# Nanobody substitutions against a Bacillaceae thioredoxin family protein

A helical lysine, offering both a positive charge and a long hydrocarbon stem, stood out at the site this nanobody faced on a thioredoxin family protein from Bacillaceae. Every structure and effect on binding described here was computed, not measured.

Target sequence: MIEWTGEQAAKQILHEDRVMLYVYTPLCGTCQLAKKMITVIEAALPSLTIGMLDLNYSPQLARDFQIESVPCLLLFQKGKMVKRIYAFQSVEYLYHELKDWQ

Starting nanobody: QVQLVESGGGLVQAGGSLRLSCAASGFTISNALVAWFRRAPGKEREFVAAILWPDGITYYADSVKGRFTISRDHAKNTVSLQMNSLRPEDTAVYYCAARDIDSDYYDYDDEYLYWGQGTRVTVSA

Backbone model:
Amino acid sequence: MIEWTGEQAAKQILHEDRVMLYVYTPLCGTCQLAKKMITVIEAALPSLTIGMLDLNYSPQLARDFQIESVPCLLLFQKGKMVKRIYAFQSVEYLYHELKDWQ
Amino acid sequence: QVQLVESGGGLVQAGGSLRLSCAASGFTISNALVAWFRRAPGKEREFVAAILWPDGITYYADSVKGRFTISRDHAKNTVSLQMNSLRPEDTAVYYCAARDIDSDYYDYDDEYLYWGQGTRVTVSA
Repeated sequence: MIEWTGEQAAKQILHEDRVMLYVYTPLCGTCQLAKKMITVIEAALPSLTIGMLDLNYSPQLARDFQIESVPCLLLFQKGKMVKRIYAFQSVEYLYHELKDWQ
Repeated sequence: QVQLVESGGGLVQAGGSLRLSCAASGFTISNALVAWFRRAPGKEREFVAAILWPDGITYYADSVKGRFTISRDHAKNTVSLQMNSLRPEDTAVYYCAARDIDSDYYDYDDEYLYWGQGTRVTVSA
């Protein structure tokens, strides 16, 4: 994953047809497991590009995107959020959700 | 300097088995994502299997699921790929690839995976 600032994330969402954004905080234990699952997915889908954002530096994003908890994976298409994932379940589940976004 | 070295390739008859191994130097494999890829003659490189060493989380391509097993060896600090029920379609050069899960990569041009040189597997009919 590529670390983005809130400004970089907003620019990507505005200008790209498809954006995937992983939202986390450093002290979130479940966020570490989610990051590990996504790392496996990135190996399986090597053309996949996912931005990652530390919510501590962009608290306004929690309100703007109605983020209820971390970890969270947000999927945007043409500037609009089309999917929000809080339950990462398994690597197989995430692979199925992301394979068409490569 | 990071180096990944594959071993265990060779010639085997269809239905046979081989075990590939990947060893690392200049790199902490026990804190890594490790994956196997393969490239058949005239084809693009394809994903085979991955393991996240610290947690033991694994994932397999559909074409090898149930036949191949990726595993970690804590005593040898290696990752292995056990390949059973081999088919002629499994003929390829097999590559080990890895990254440190704690390394930060903030550049789009950075190499996301370190790559080995590959080991050849030939499955005869």

Numbering is sequential along each chain, without an antibody scheme. The lysine, target K36, initially lay against binder L52 and formed a salt bridge with binder D55. Binder L33, F47 and Y59 covered neighboring helical surface, while CDR3 reached the target's N-terminus. Each mutant was made from the best design so far, called the reference, and compared with it.

## D55L/Y59T

Taken together, D55L/Y59T appeared to disfavor predicted binding. The mutant could not be placed reliably, so its contacts were unknown. In CDR2, leucine removed the charge that had paired with target K36, and threonine removed the ring that had covered target A44, V91, E92 and Y95. Either loss could have mattered.

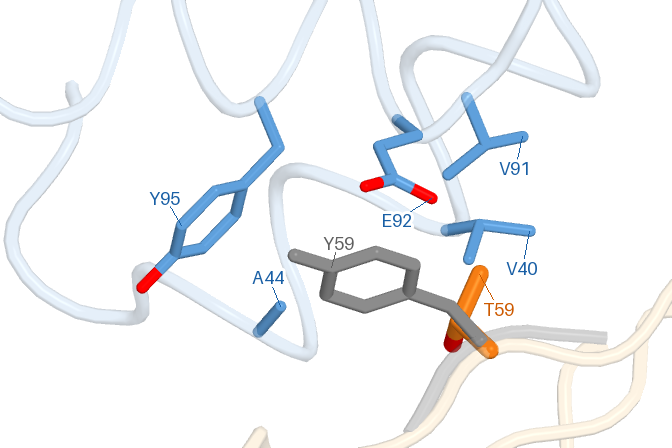
Y59T laid onto the earlier pose near target V40, A44, V91, E92 and Y95, with the old side chain gray, the new one orange and target residues blue. In every panel, a dashed line is a polar contact in that particular model; the text counts only contacts that most of the models share.

## D55E/Y59F

With D55E/Y59F, predicted recognition of the target improved greatly. E55 kept the salt bridge to target K36, while F59 kept the tyrosine's partners and added target V40. The pose shifted: binder N31 gained a hydrogen bond to target K36 and binder I101 reached target T39, while the binder K65 salt bridge to target E92 and CDR3 contacts with target I2 and E3 disappeared. A longer acid and a less polar ring may have allowed a better fit against the helices. This mutant became the reference.

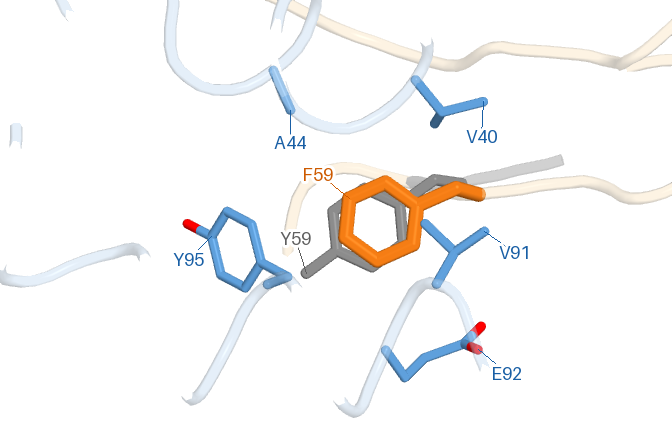
Y59F among target V40, A44, V91, E92 and Y95.

## R99N/I101F

Given R99N/I101F, the mutant was expected to surpass the reference in binding. In CDR3, N99 gave up the arginine's salt bridge to target E42 and only grazed T39, while F101 stayed against target K36 but left T39. Binder Y106 and Y108 gained contact with target K35, and Y108 formed a backbone hydrogen bond with target M1. These gains along the loop presumably outweighed the losses, and both substitutions were carried forward.

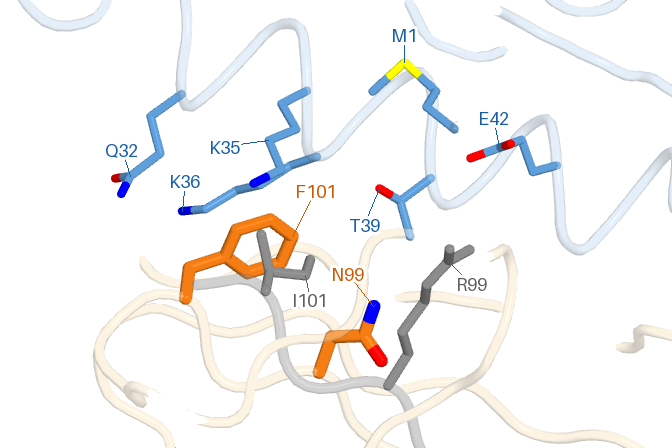
R99N/I101F near target K35, K36, T39 and E42.

## F59V/Y108D

F59V/Y108D greatly weakened predicted binding. F59 had spanned target V40, V91, E92 and Y95, whereas valine reached only V91. D108 kept none of the tyrosine's contacts with target M1, K35 and M52. Removing two rings probably uncovered more surface than new contacts from binder I57 and F101 could replace.

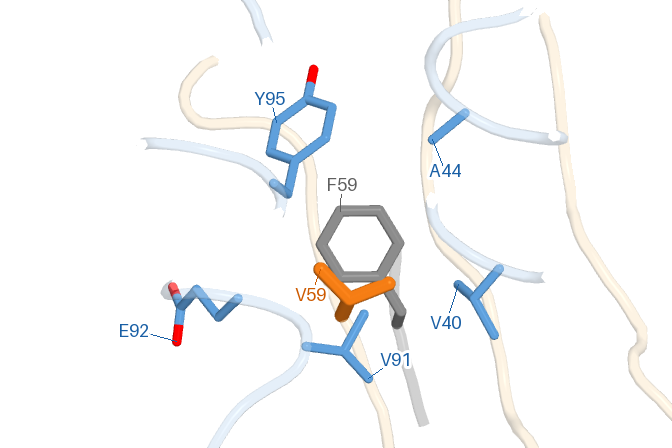
F59V beside target V40, V91, E92 and Y95.

## L33Y/N99R/F101L

Once L33Y/N99R/F101L was made, the modelled interaction was severely undermined, and no dependable pose emerged. Binder L33 had rested on target T39 and V40, where tyrosine may have been too bulky, and F101 had covered target K36. Arginine at 99 had been accommodated earlier, making it a less likely cause.

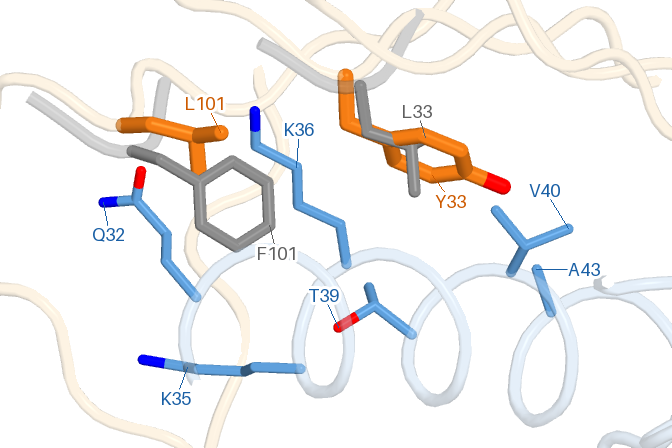
L33Y/F101L laid onto the earlier pose near target K36, T39 and V40.

## W53Y/E55G/F101L

As a set, W53Y/E55G/F101L appeared strongly unfavorable for predicted binding, leaving the pose unresolved. W53 had only brushed target K36, but E55 had paired with its charge and F101 had lain against it. Stripping back the lysine's surroundings was a plausible cause.

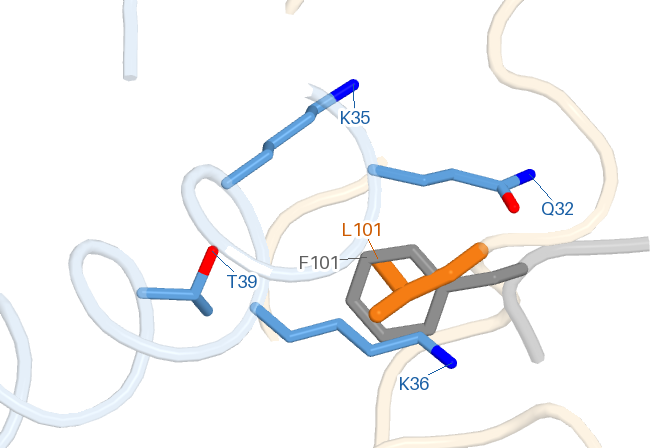
F101L near target Q32, K35, K36 and T39.

## Y108F/D109T

With Y108F/D109T, predicted recognition continued essentially unaltered. F108 still lay against target K35 and M52, although the backbone hydrogen bond to M1 was absent, and binder position 109 remained marginal to target M1. The tyrosine hydroxyl and the acid both seemed dispensable. The reference stayed as it was.

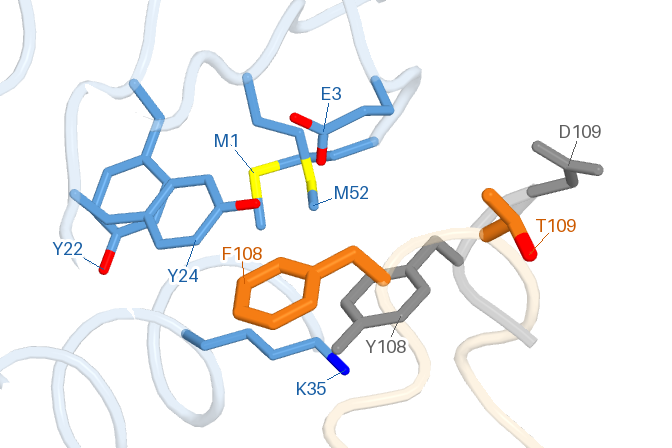
Y108F/D109T near target M1, K35 and M52.

## L52Q/F59K/Y108F

Given L52Q/F59K/Y108F, binding was expected to fall far short of the reference, and no convincing complex formed. L52 had contacted target K36, M37 and V40, and F59 the adjoining patch around target V91. Since Y108F had just been tolerated, the likelier problem was placing an amide and a charge on largely nonpolar surface.

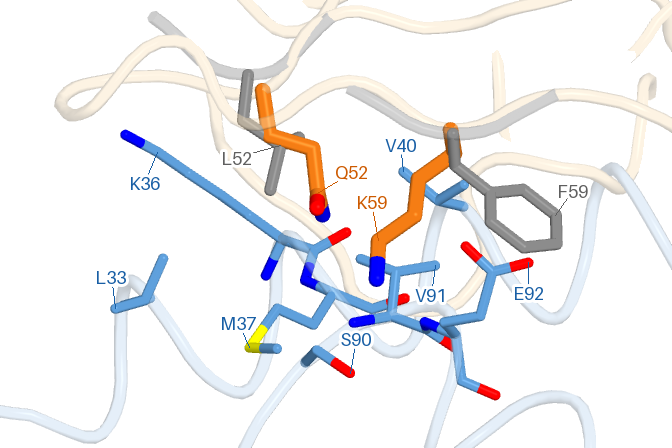
L52Q/F59K laid onto the earlier pose near target M37, V40 and V91.

## N31D/F59Y

N31D/F59Y sharply weakened predicted binding and left the placement uncertain. N31 had hydrogen-bonded to target K36, and tyrosine returned a hydroxyl to the ring beside target V40 and V91. The old contacts did not explain so large a loss, since aspartate could in principle pair with lysine and the starting design had accommodated Y59.

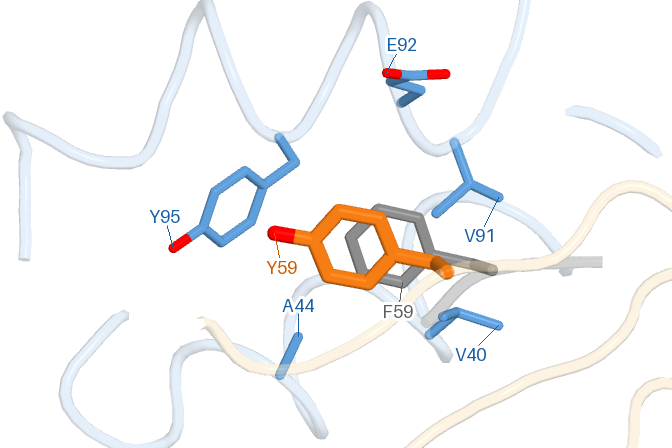
F59Y beside target V40, V91, E92 and Y95.

## E55G/F101V

Once E55G/F101V was made, the computed interaction was badly undermined, with no trustworthy pose. Glycine could supply neither the glutamate's salt bridge to target K36 nor its contact with target L33, and valine offered the lysine less surface than phenylalanine. Their separate costs were not established.

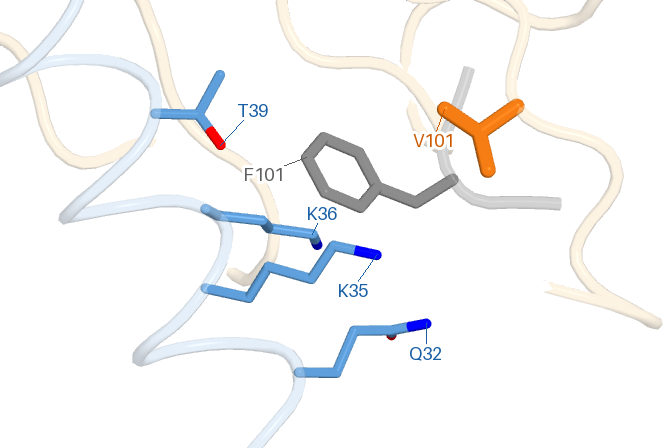
F101V laid onto the earlier pose near target K35, K36 and T39.

## F101M/Y112R

Taken as a pair, F101M/Y112R appeared to disfavor modelled binding heavily, and the new contacts could not be assigned. The rings at binder positions 101 and 112 had met target K36 and A43, respectively. Flexible replacements may have fitted less well, particularly a charged one beside alanine.

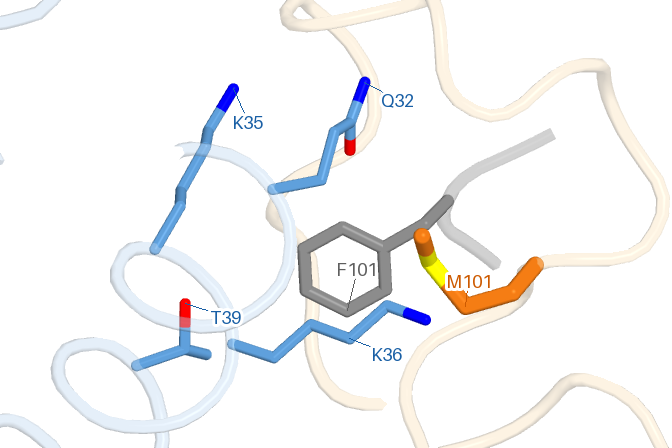
F101M near target Q32, K35, K36 and T39.

## E55W/N99L

With E55W/N99L, predicted recognition deteriorated steeply and the mutant found no reliable orientation. N99 had made only glancing contact with target T39. Suspicion therefore fell more on tryptophan, which put a bulky neutral ring where glutamate had met target L33 and balanced the charge of K36.

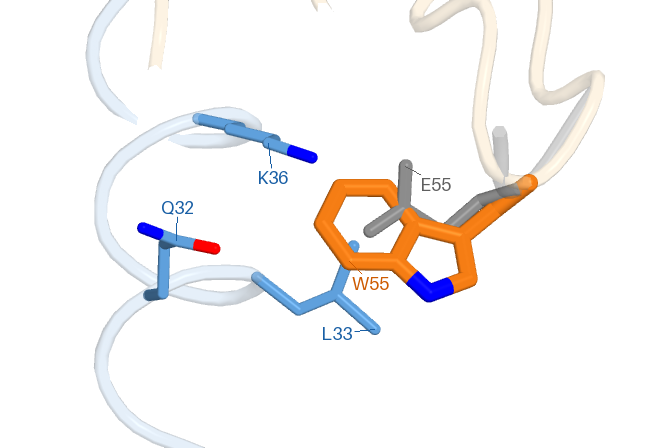
E55W laid onto the earlier pose near target Q32, L33 and K36.

## L33N/F101Y

Given L33N/F101Y, the mutant was expected to bind far less well than the reference, and its pose was undetermined. Asparagine brought a polar amide to the leucine's place on target T39 and V40, while tyrosine added a hydroxyl near target K36. Burying either group without a partner could have been costly.

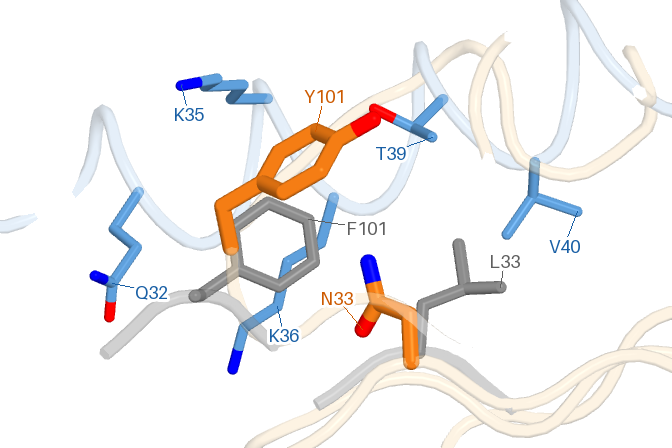
L33N/F101Y laid onto the earlier pose near target K36, T39 and V40.

## L33I/D110N/Y112F

L33I/D110N/Y112F improved predicted binding. I33 kept target T39 and V40 and also reached K36. N110 lost a hydrogen bond to the target M1 backbone but removed a negative charge near target E42, and F112 only skimmed target A43. Binder L52 lost target V40, and binder Y108 its backbone bond to target M1. A better fit of the branched side chain and reduced repulsion were both plausible, though neither was isolated. All three substitutions entered the reference.

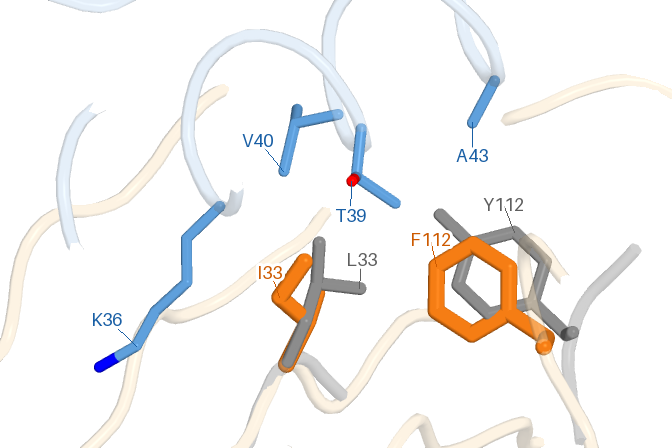
L33I/Y112F beside target K36, T39, V40 and A43.

## N31Y/I33W/W53L

Once N31Y/I33W/W53L was made, the predicted interaction was greatly undermined. In a shifted pose, W33 reached target V91 and hydrogen-bonded to the K36 backbone, but left T39. Y31 and L53 lost their predecessors' hydrogen bonds to target K36, and binder A50 came off target V40. The large indole may have gained its contacts by displacing its neighbors.

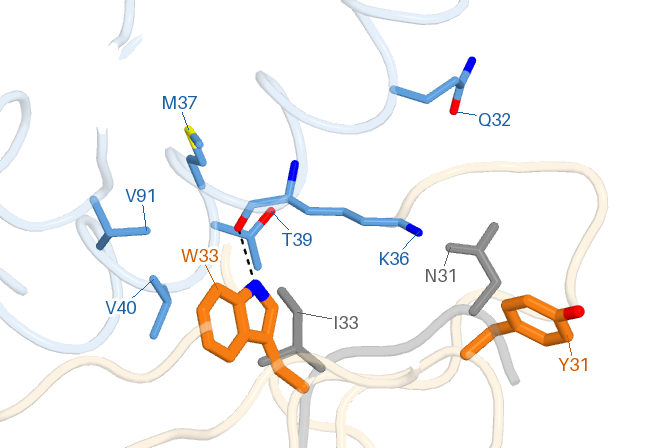
N31Y/I33W near target K36, T39, V40 and V91.

## P54S/D109G

Taken together, P54S/D109G appeared neutral for predicted binding and was not kept. Serine, like proline, hardly met target K36, and binder position 109 traded faint contact with the target's N-terminus for faint contact with K35. The hydrogen bond between the binder W53 backbone and target K36 disappeared at no evident cost.

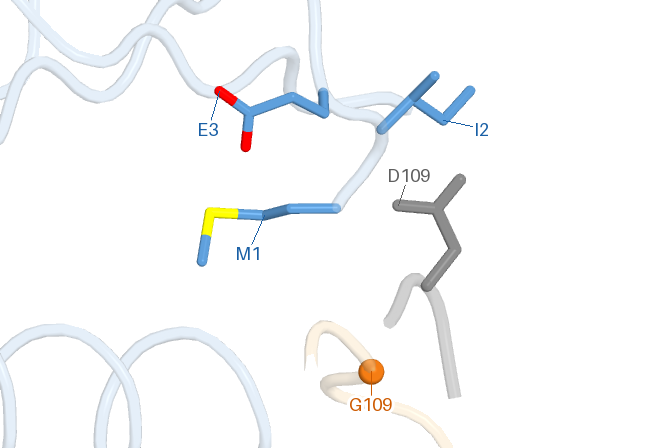
D109G near target M1, I2 and E3.

## A50H/D109L

With A50H/D109L, modelled recognition deteriorated markedly, and no pose could be trusted. The small methyl group of A50 had sat directly against target V40. Because binder position 109 had tolerated other replacements, crowding by histidine was the more probable explanation.

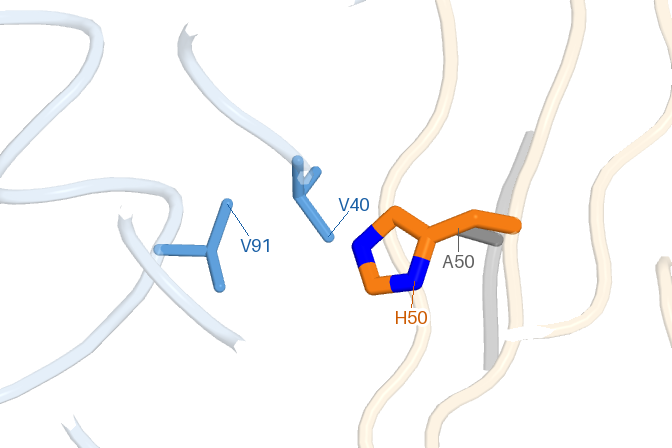
A50H beside target V40 and V91.

## D107R/D109R

Given D107R/D109R, the mutant was expected to roughly equal the reference in binding. The aspartates had made little or no contact, and neither arginine engaged the target consistently, although binder N110 reached target T39. Both positions probably faced solvent, where charge reversal mattered little. The reference was retained.

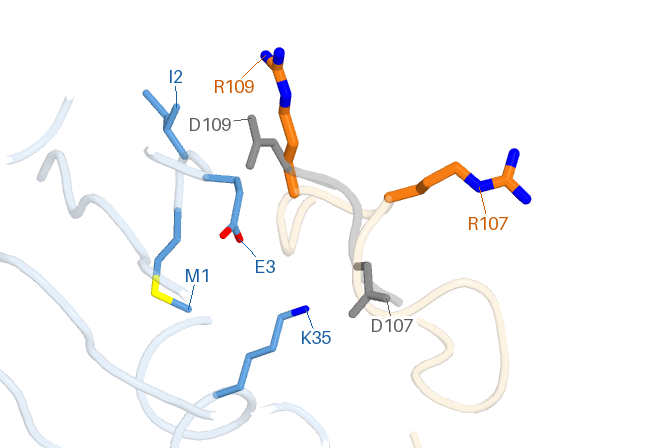
D107R/D109R near target M1, I2, E3 and K35.

## N31Q/I33Y

N31Q/I33Y greatly weakened computed binding. The longer Q31 lost the hydrogen bond to target K36, and Y33 held target K36 and T39 but not V40. New contacts from binder L52 and E111 did not compensate, suggesting that side-chain length and shape mattered in this part of CDR1.

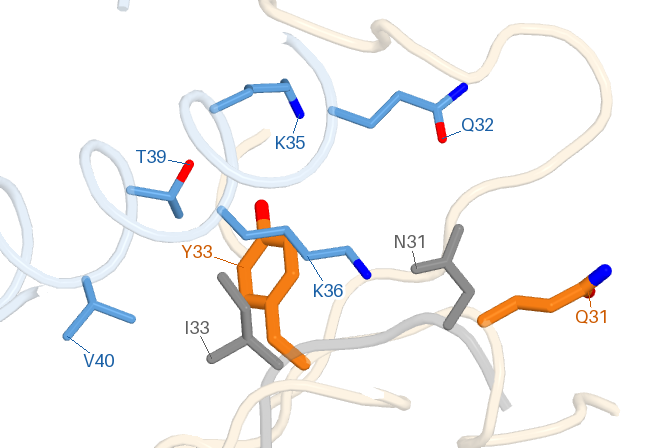
N31Q/I33Y near target K36, T39 and V40.

## L33I/D55E/Y59F/R99N/I101F/D110N/Y112F

The best design overall carried these seven substitutions. It was predicted to bind far better than the starting nanobody, through a confidently modelled interface.

Final nanobody: QVQLVESGGGLVQAGGSLRLSCAASGFTISNAIVAWFRRAPGKEREFVAAILWPEGITFYADSVKGRFTISRDHAKNTVSLQMNSLRPEDTAVYYCAANDFDSDYYDYDNEFLYWGQGTRVTVSA

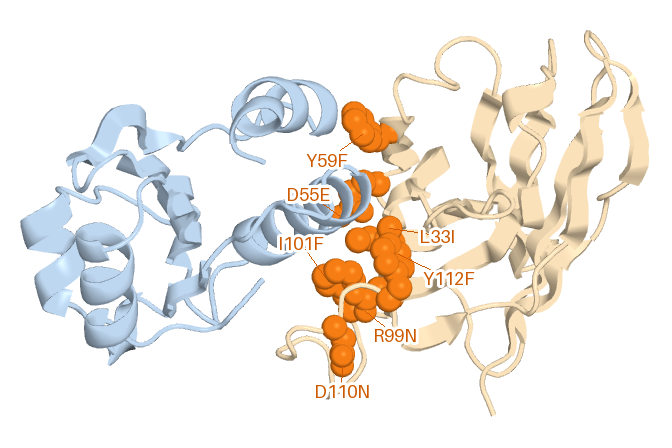
The whole final complex, with the target pale blue, the binder pale orange and side chains that differ from the start as orange spheres.

## What the target wanted from a binder

The predictions favored surrounding target K36 with both polar and nonpolar partners: a salt bridge from binder E55, a hydrogen bond from N31, and hydrocarbon contact from I33, L52 and F101. Every mutant that lost the acid at 55 or replaced N31 or F101 fared worse, although substitutions always came in groups, so individual roles remained inferences.

Around target V40, they favored closely fitting nonpolar side chains: a medium aliphatic residue at binder position 33, a small one at 50, and phenylalanine at 59 extending to target V91 and Y95. From the binder framework, F37 and F47 covered target A43, and D62 hydrogen-bonded to target Y95.

Binder positions 54, 107 and 109 tolerated the changes tried, and 108 accepted phenylalanine. A neutral residue at 110 may have eased repulsion from target E42; binder E111 remained near that acid and was untested. The predictions argued against aromatic or polar residues at binder position 33, bulk at 50, polarity at 52, small or charged residues at 59, and an uncharged residue at 55.